The target was an arsenate reductase from Uliginosibacterium sp., possibly a single domain of it, with the sequence: MAMTTIYGIKNCDTMRKAFSWLDARRQSYTFIDFKKSPPSRQLLEEWLGRASWQQLINSKGTTWRKLPESDKLGLNSESACQLMLAHPSLIKRPILASGKAFVIGFDQAAYLSIFGDEDA

The starting design was an 89-residue minibinder with the sequence: SSGYKPLRVFTVTDKEGNKLILYVLEGKILLVRIEYVEGDVGEFELPLRDYKSNEEVIEAVEDILDGIEDVERVDKFLAIVKEVLKELE

The site combined target loops carrying Ile9, Asn11, Cys12, Lys35, Asn58, Lys60 and Arg93 with helices carrying Asp13, Arg16, Lys17, Thr62, Arg65, Lys66 and Ser89. In the starting design, the binder's third and fourth strands lay against the target between Asn11 and Lys17, while its helices and the loop joining them faced a largely basic surface. All structures and outcomes described here are predictions from a structural model, plausible but never verified by measurement. Each design was made from, and compared with, the best sequence found up to that point, called the parent sequence.

Changing phenylalanine 44 to valine, in the binder's fourth strand, was predicted to be severely damaging. The phenylalanine had rested against the target's Asn11, Cys12 and Asp13, whereas the valine design could not be placed on the target with confidence. A short, branched side chain probably could not cover the surface spanned by the aromatic ring.

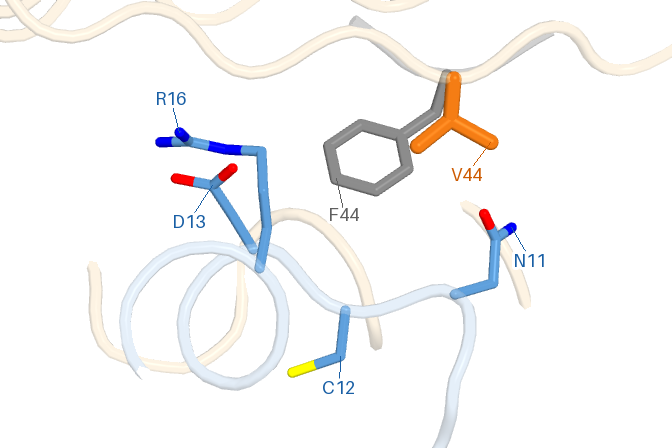
Phenylalanine 44 (old side chain, gray) to valine (new, orange), laid onto the parent's pose, with the target's Asn11, Cys12, Asp13 and Arg16 in blue. Dashes in these pictures mark polar contacts in a single prediction; only those that persist from model to model count as bonds in the text.

With glutamate 62 to leucine, in the binder's first helix, predicted binding was essentially unchanged. The glutamate had formed a hydrogen bond with the target's Thr62 and a salt bridge with its Lys66. Leucine kept only the packing against that threonine, and the binder's Glu55 also lost its bridge to the lysine, suggesting that these polar contacts contributed little. The edit was not kept.

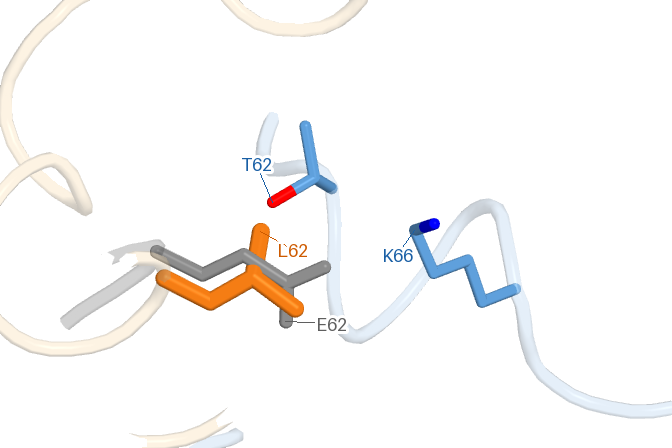
Glutamate 62 to leucine, beside the target's Thr62 and Lys66.

A design combining alanine 60 to aspartate, in the first helix, with valine 71 to proline, in the second, came out ahead in the prediction. The alanine had only grazed the target's Asn11, but the aspartate formed a salt bridge with the target's Lys35. The valine had made slight contact with the target's Lys60 and Arg65, and the proline settled against that arginine. Elsewhere, the binder's Glu55 lost its bridge to target Lys66, and its Glu62 the hydrogen bond to target Thr62. Either the added charge pairing or the closer packing could have produced the gain. Both edits entered the parent sequence.

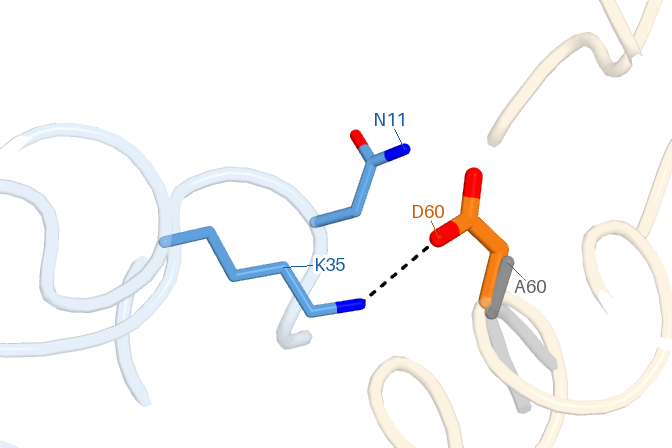
Alanine 60 to aspartate, with the target's Asn11 and Lys35.

Leucine 48 to tyrosine, in a binder loop, was predicted to be advantageous. Neither residue made steady contact with the target, so the contacts did not explain the result, although an effect on the binder's own fold was conceivable. The tyrosine was carried forward into the parent sequence.

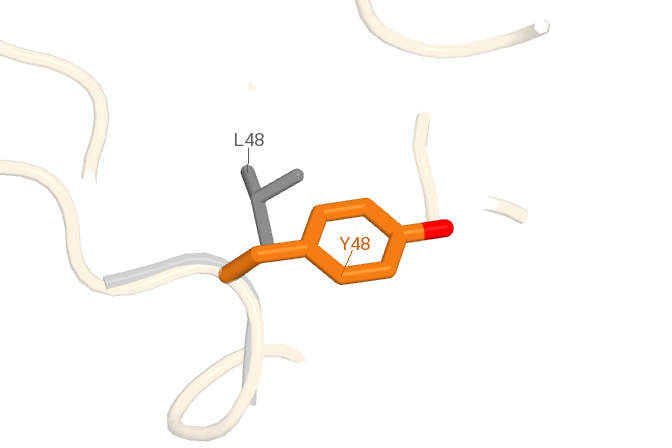
Leucine 48 to tyrosine, with no target residue near enough to be drawn.

Glutamate 62 to aspartate was predicted to be tolerated. The shorter acid gave up the salt bridge to the target's Lys66, but still packed against the target's Thr62 and formed a hydrogen bond to it. As with leucine, the bridge appeared dispensable, and with nothing gained overall the parent sequence stood.

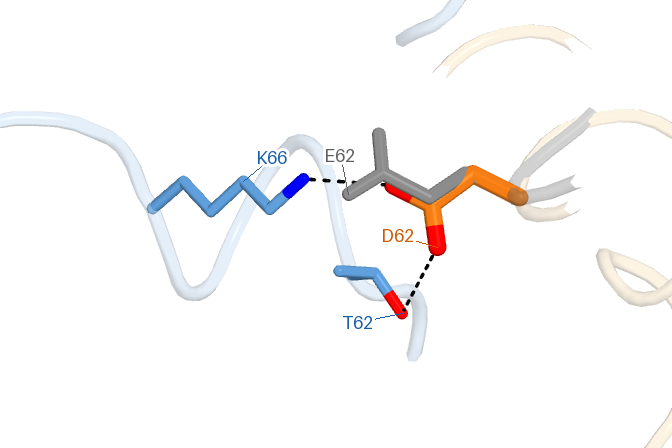
Glutamate 62 to aspartate, near the target's Thr62 and Lys66.

Together, glutamate 69 to tyrosine and proline 71 to arginine were predicted to diminish binding. The glutamate, in the loop between the binder's helices, had lain against the target's Lys60 and formed a salt bridge with it, while tyrosine found no lasting contact. The arginine gained a hydrogen bond to the target's Thr62, but replaced the proline's packing on the target's Arg65 with a close approach of like charges. Lost attraction and new repulsion were both plausible causes, and neither edit was retained.

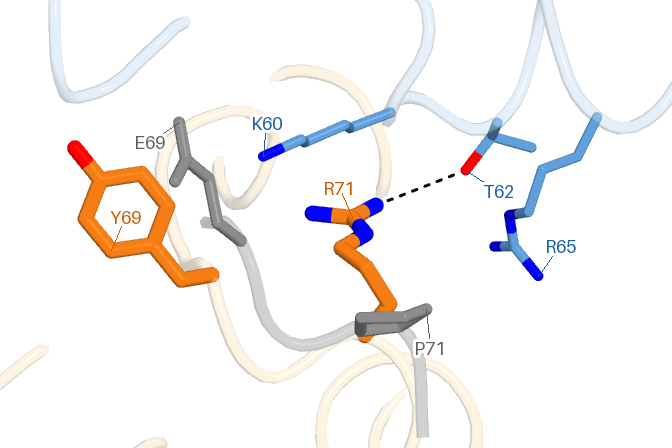
Glutamate 69 to tyrosine and proline 71 to arginine, with the target's Lys60, Thr62 and Arg65.

Glycine 42 to serine, in the fourth strand, left the binder far less likely to bind, by the model. Glycine had only brushed the target's Asp13 and Arg16, whereas serine formed hydrogen bonds to them and packed against the arginine. However, the backbone hydrogen bond from the binder's Val41 to target Arg16 disappeared, as did the packing of its Phe44 on target Cys12. Even a small side chain seemed to displace the strand, at a cost that the new bonds did not repay. Glycine was kept.

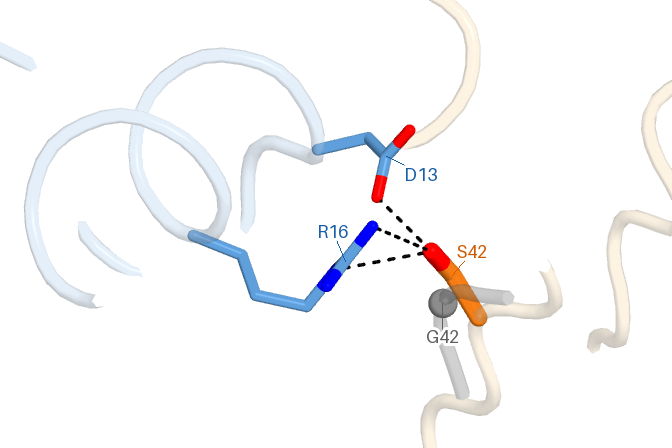
Glycine 42 to serine, beside the target's Asp13 and Arg16.

Predicted binding was greatly reduced by aspartate 63 to tryptophan, in the first helix. The aspartate had packed on the target's Ile9, formed salt bridges with its Lys35 and Arg93, and made hydrogen bonds to its Ser89 and, through the backbone, its Arg93. Tryptophan lay against Ile9, Lys35 and Ser89 of the target but preserved none of the polar contacts, and the binder's Ile64 lost its backbone pairing with target Asn11. A bulky, neutral ring was apparently a poor substitute for a compact acid between basic residues, and the edit was discarded.

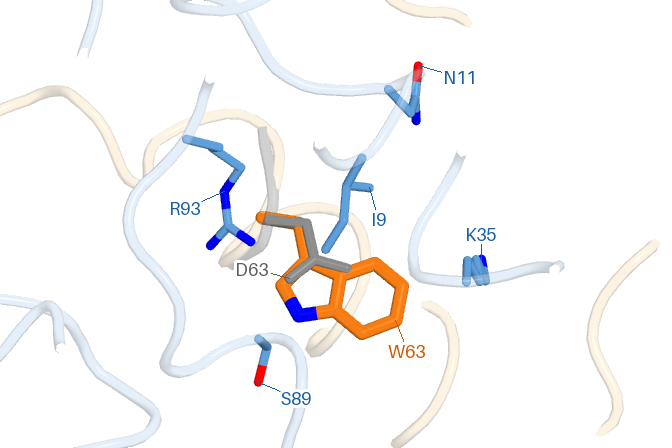
Aspartate 63 to tryptophan, among the target's Ile9, Asn11, Lys35, Ser89 and Arg93.

The design carrying glutamate 69 to lysine came out behind in the prediction. The packing and salt bridge with the target's Lys60 were lost, and the new lysine made no stable contact in their place. Since this edit was made alone, it supported a preference for an acid opposite the target's lysine. The parent sequence kept its glutamate.

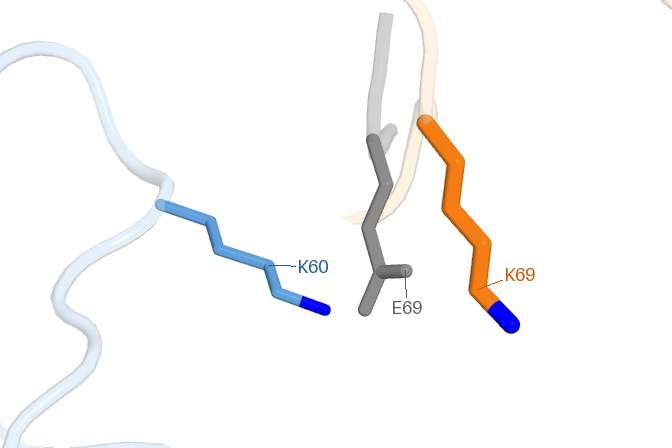
Glutamate 69 to lysine, with the target's Lys60.

Pairing aspartate 63 to arginine with aspartate 66 to tyrosine was predicted to be highly damaging. In the parent sequence, the binder's Asp66, in the loop after the first helix, formed hydrogen bonds to the target's Asn58 and joined the binder's Asp63 in salt bridging to the target's Arg93. The edited binder had no reliable modelled position, so its contacts could not be read. Removing these acids and adding a positive charge probably set the binder against the basic patch, though the share of each edit was unknown. Neither was adopted.

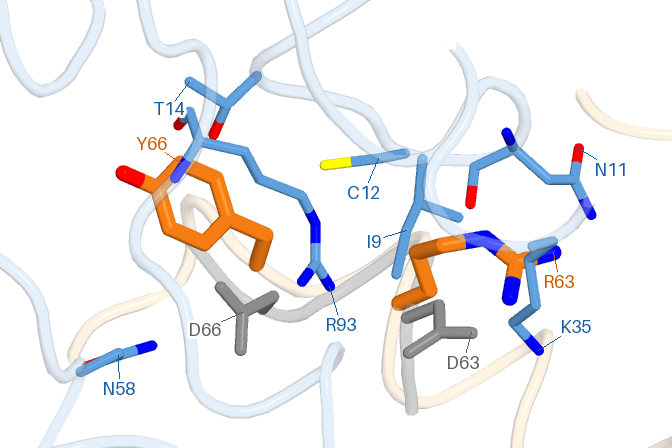
Aspartate 63 to arginine and aspartate 66 to tyrosine, laid onto the parent's pose, near target residues including Lys35, Asn58 and Arg93.

Isoleucine 34 to tryptophan, in the third strand, was predicted to diminish binding sharply. Both residues packed on the target's Asp13, but the neighbouring contacts changed. The binder's Tyr36 lost its hydrogen bond to that aspartate and its packing on target Lys17, and the binder's Phe44 also came away from the aspartate. The binder's Asp40 gained a salt bridge to target Lys17 but now lay near the like charge of target Asp13. The large ring probably crowded a closely fitted region, and it was not kept.

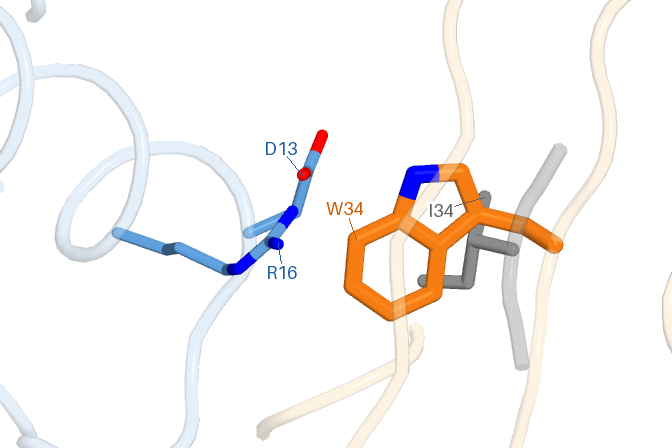
Isoleucine 34 to tryptophan, with the target's Asp13 and Arg16.

After aspartate 66 to asparagine, the binder was much less likely to bind, by the model. The amide still packed on the target's Arg93 and formed a hydrogen bond with its Asn58, but the salt bridge to the arginine and the backbone hydrogen bond to the target's asparagine were gone. Because the old and new side chains are nearly the same shape, the loss pointed to the negative charge itself. The aspartate remained.

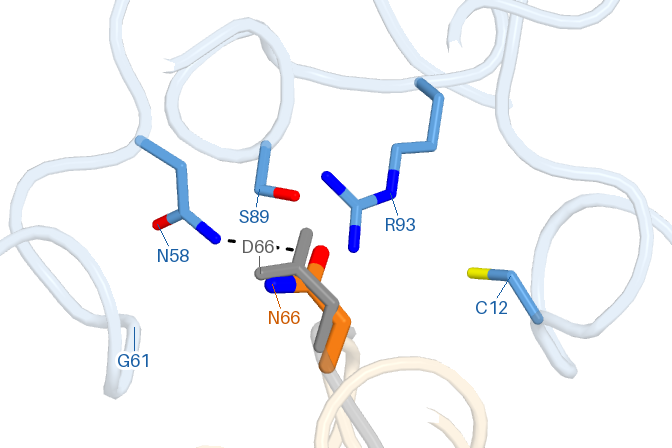
Aspartate 66 to asparagine, with target residues including Asn58, Ser89 and Arg93.

Glutamate 62 to glutamine left predicted binding about the same. Glutamine lost the salt bridge to the target's Lys66 and kept the packing on its Thr62, a contact shared by every residue tried here. Exchanging an acid for its amide therefore seemed to matter far less here than opposite the target's Arg93. The parent sequence was not altered.

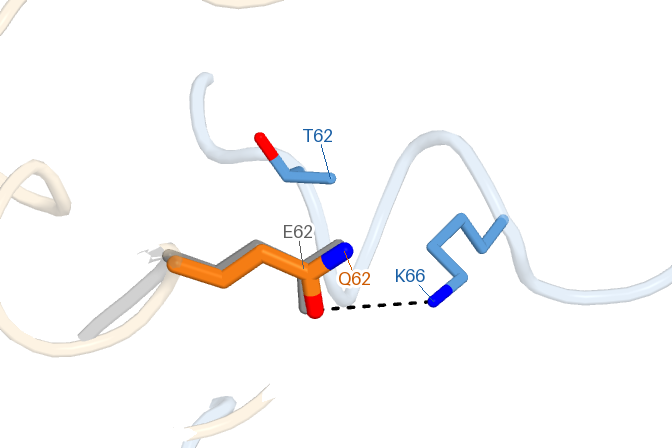
Glutamate 62 to glutamine, next to the target's Thr62 and Lys66.

Valine 41 to glutamine, in the fourth strand, was predicted to be tolerated. The hydrogen bond to the target's Arg16 persisted, presumably because it came from the binder's backbone and did not need a particular side chain. The edit offered no advantage and was not carried forward.

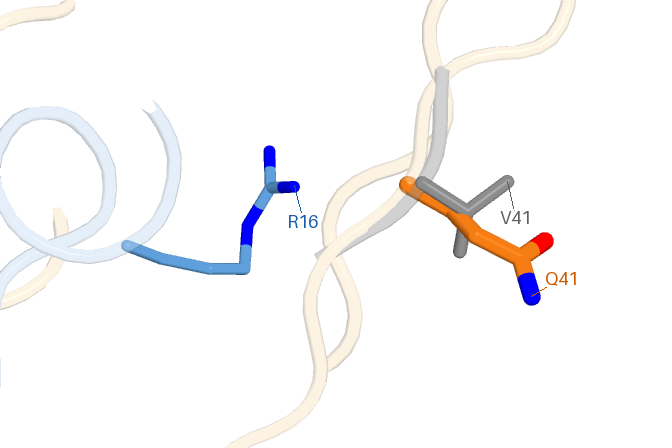
Valine 41 to glutamine, with the target's Arg16.

Predicted binding was reduced by isoleucine 34 to alanine, though less than it had been by tryptophan. Where isoleucine had packed against the target's Asp13, alanine scarcely reached it. Taken together, the edits at this position suggested a space suited to a medium-sized side chain, and isoleucine stayed.

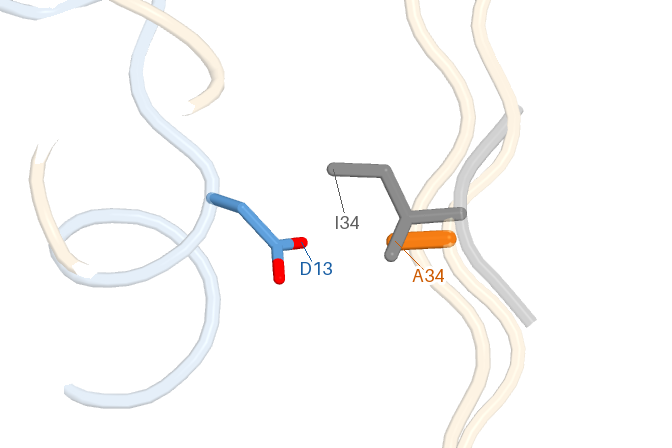
Isoleucine 34 to alanine, beside the target's Asp13.

The combination of aspartate 63 to glutamate and glutamate 69 to proline came out far behind in the prediction. The longer acid kept the packing on the target's Ile9 and the salt bridge to its Lys35, against which it also packed, but lost the interactions with the target's Arg93 and Ser89. The proline made no steady contact with the target's Lys60. Side-chain length may thus have mattered as well as charge at binder position 63, although the accompanying loss of Glu69 prevented a firm conclusion. Both edits were set aside.

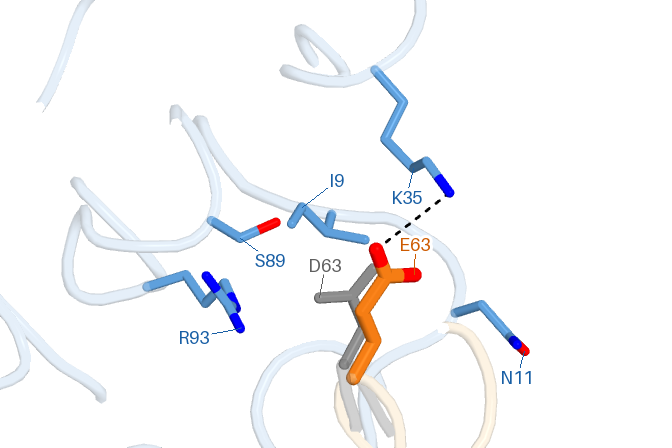
Aspartate 63 to glutamate, among the target's Ile9, Asn11, Lys35, Ser89 and Arg93.

The best design overall carried leucine 48 to tyrosine, alanine 60 to aspartate and valine 71 to proline. It came out far ahead of the starting design in the prediction, with a confidently modelled interface, and had the sequence: SSGYKPLRVFTVTDKEGNKLILYVLEGKILLVRIEYVEGDVGEFELPYRDYKSNEEVIEDVEDILDGIEDPERVDKFLAIVKEVLKELE

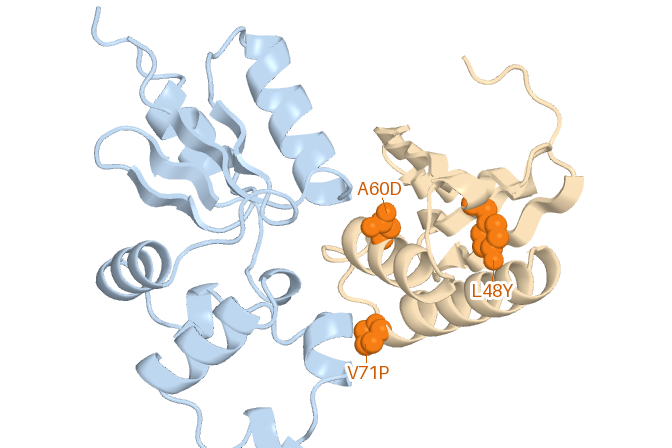
The final complex, with the target in pale blue, the binder in pale orange and the side chains that differ from the start as orange spheres.

Against this target, the predictions favored a binder with acids at specific points on the basic surface. The binder's Asp63 and Asp66 appeared to anchor it around the target's Lys35, Asn58, Ser89 and Arg93, supported by its Glu69 opposite target Lys60. Designs that put neutral or positive residues at these positions were all predicted to bind less well. Binder Asp60 and Pro71 were favored as a pair, although only the proline's contact, with target Arg65, remained evident in the final model. Binder Tyr48 was favored without any steady contact.

Along the target's Asn11 to Lys17, the predictions favored a close fit: the aromatic ring of binder Phe44, a medium-sized hydrophobic residue such as Ile34, and no side chain at Gly42. Binder Tyr36 and the backbone bonds of Val41 and Ile64 completed this surface, while the side chains at binder positions 41 and 62 accepted the replacements tried. The edits to avoid, by the model, were those that removed the anchoring acids, added bulk at positions 34 or 42, or shrank the packing side chains at 34 and 44.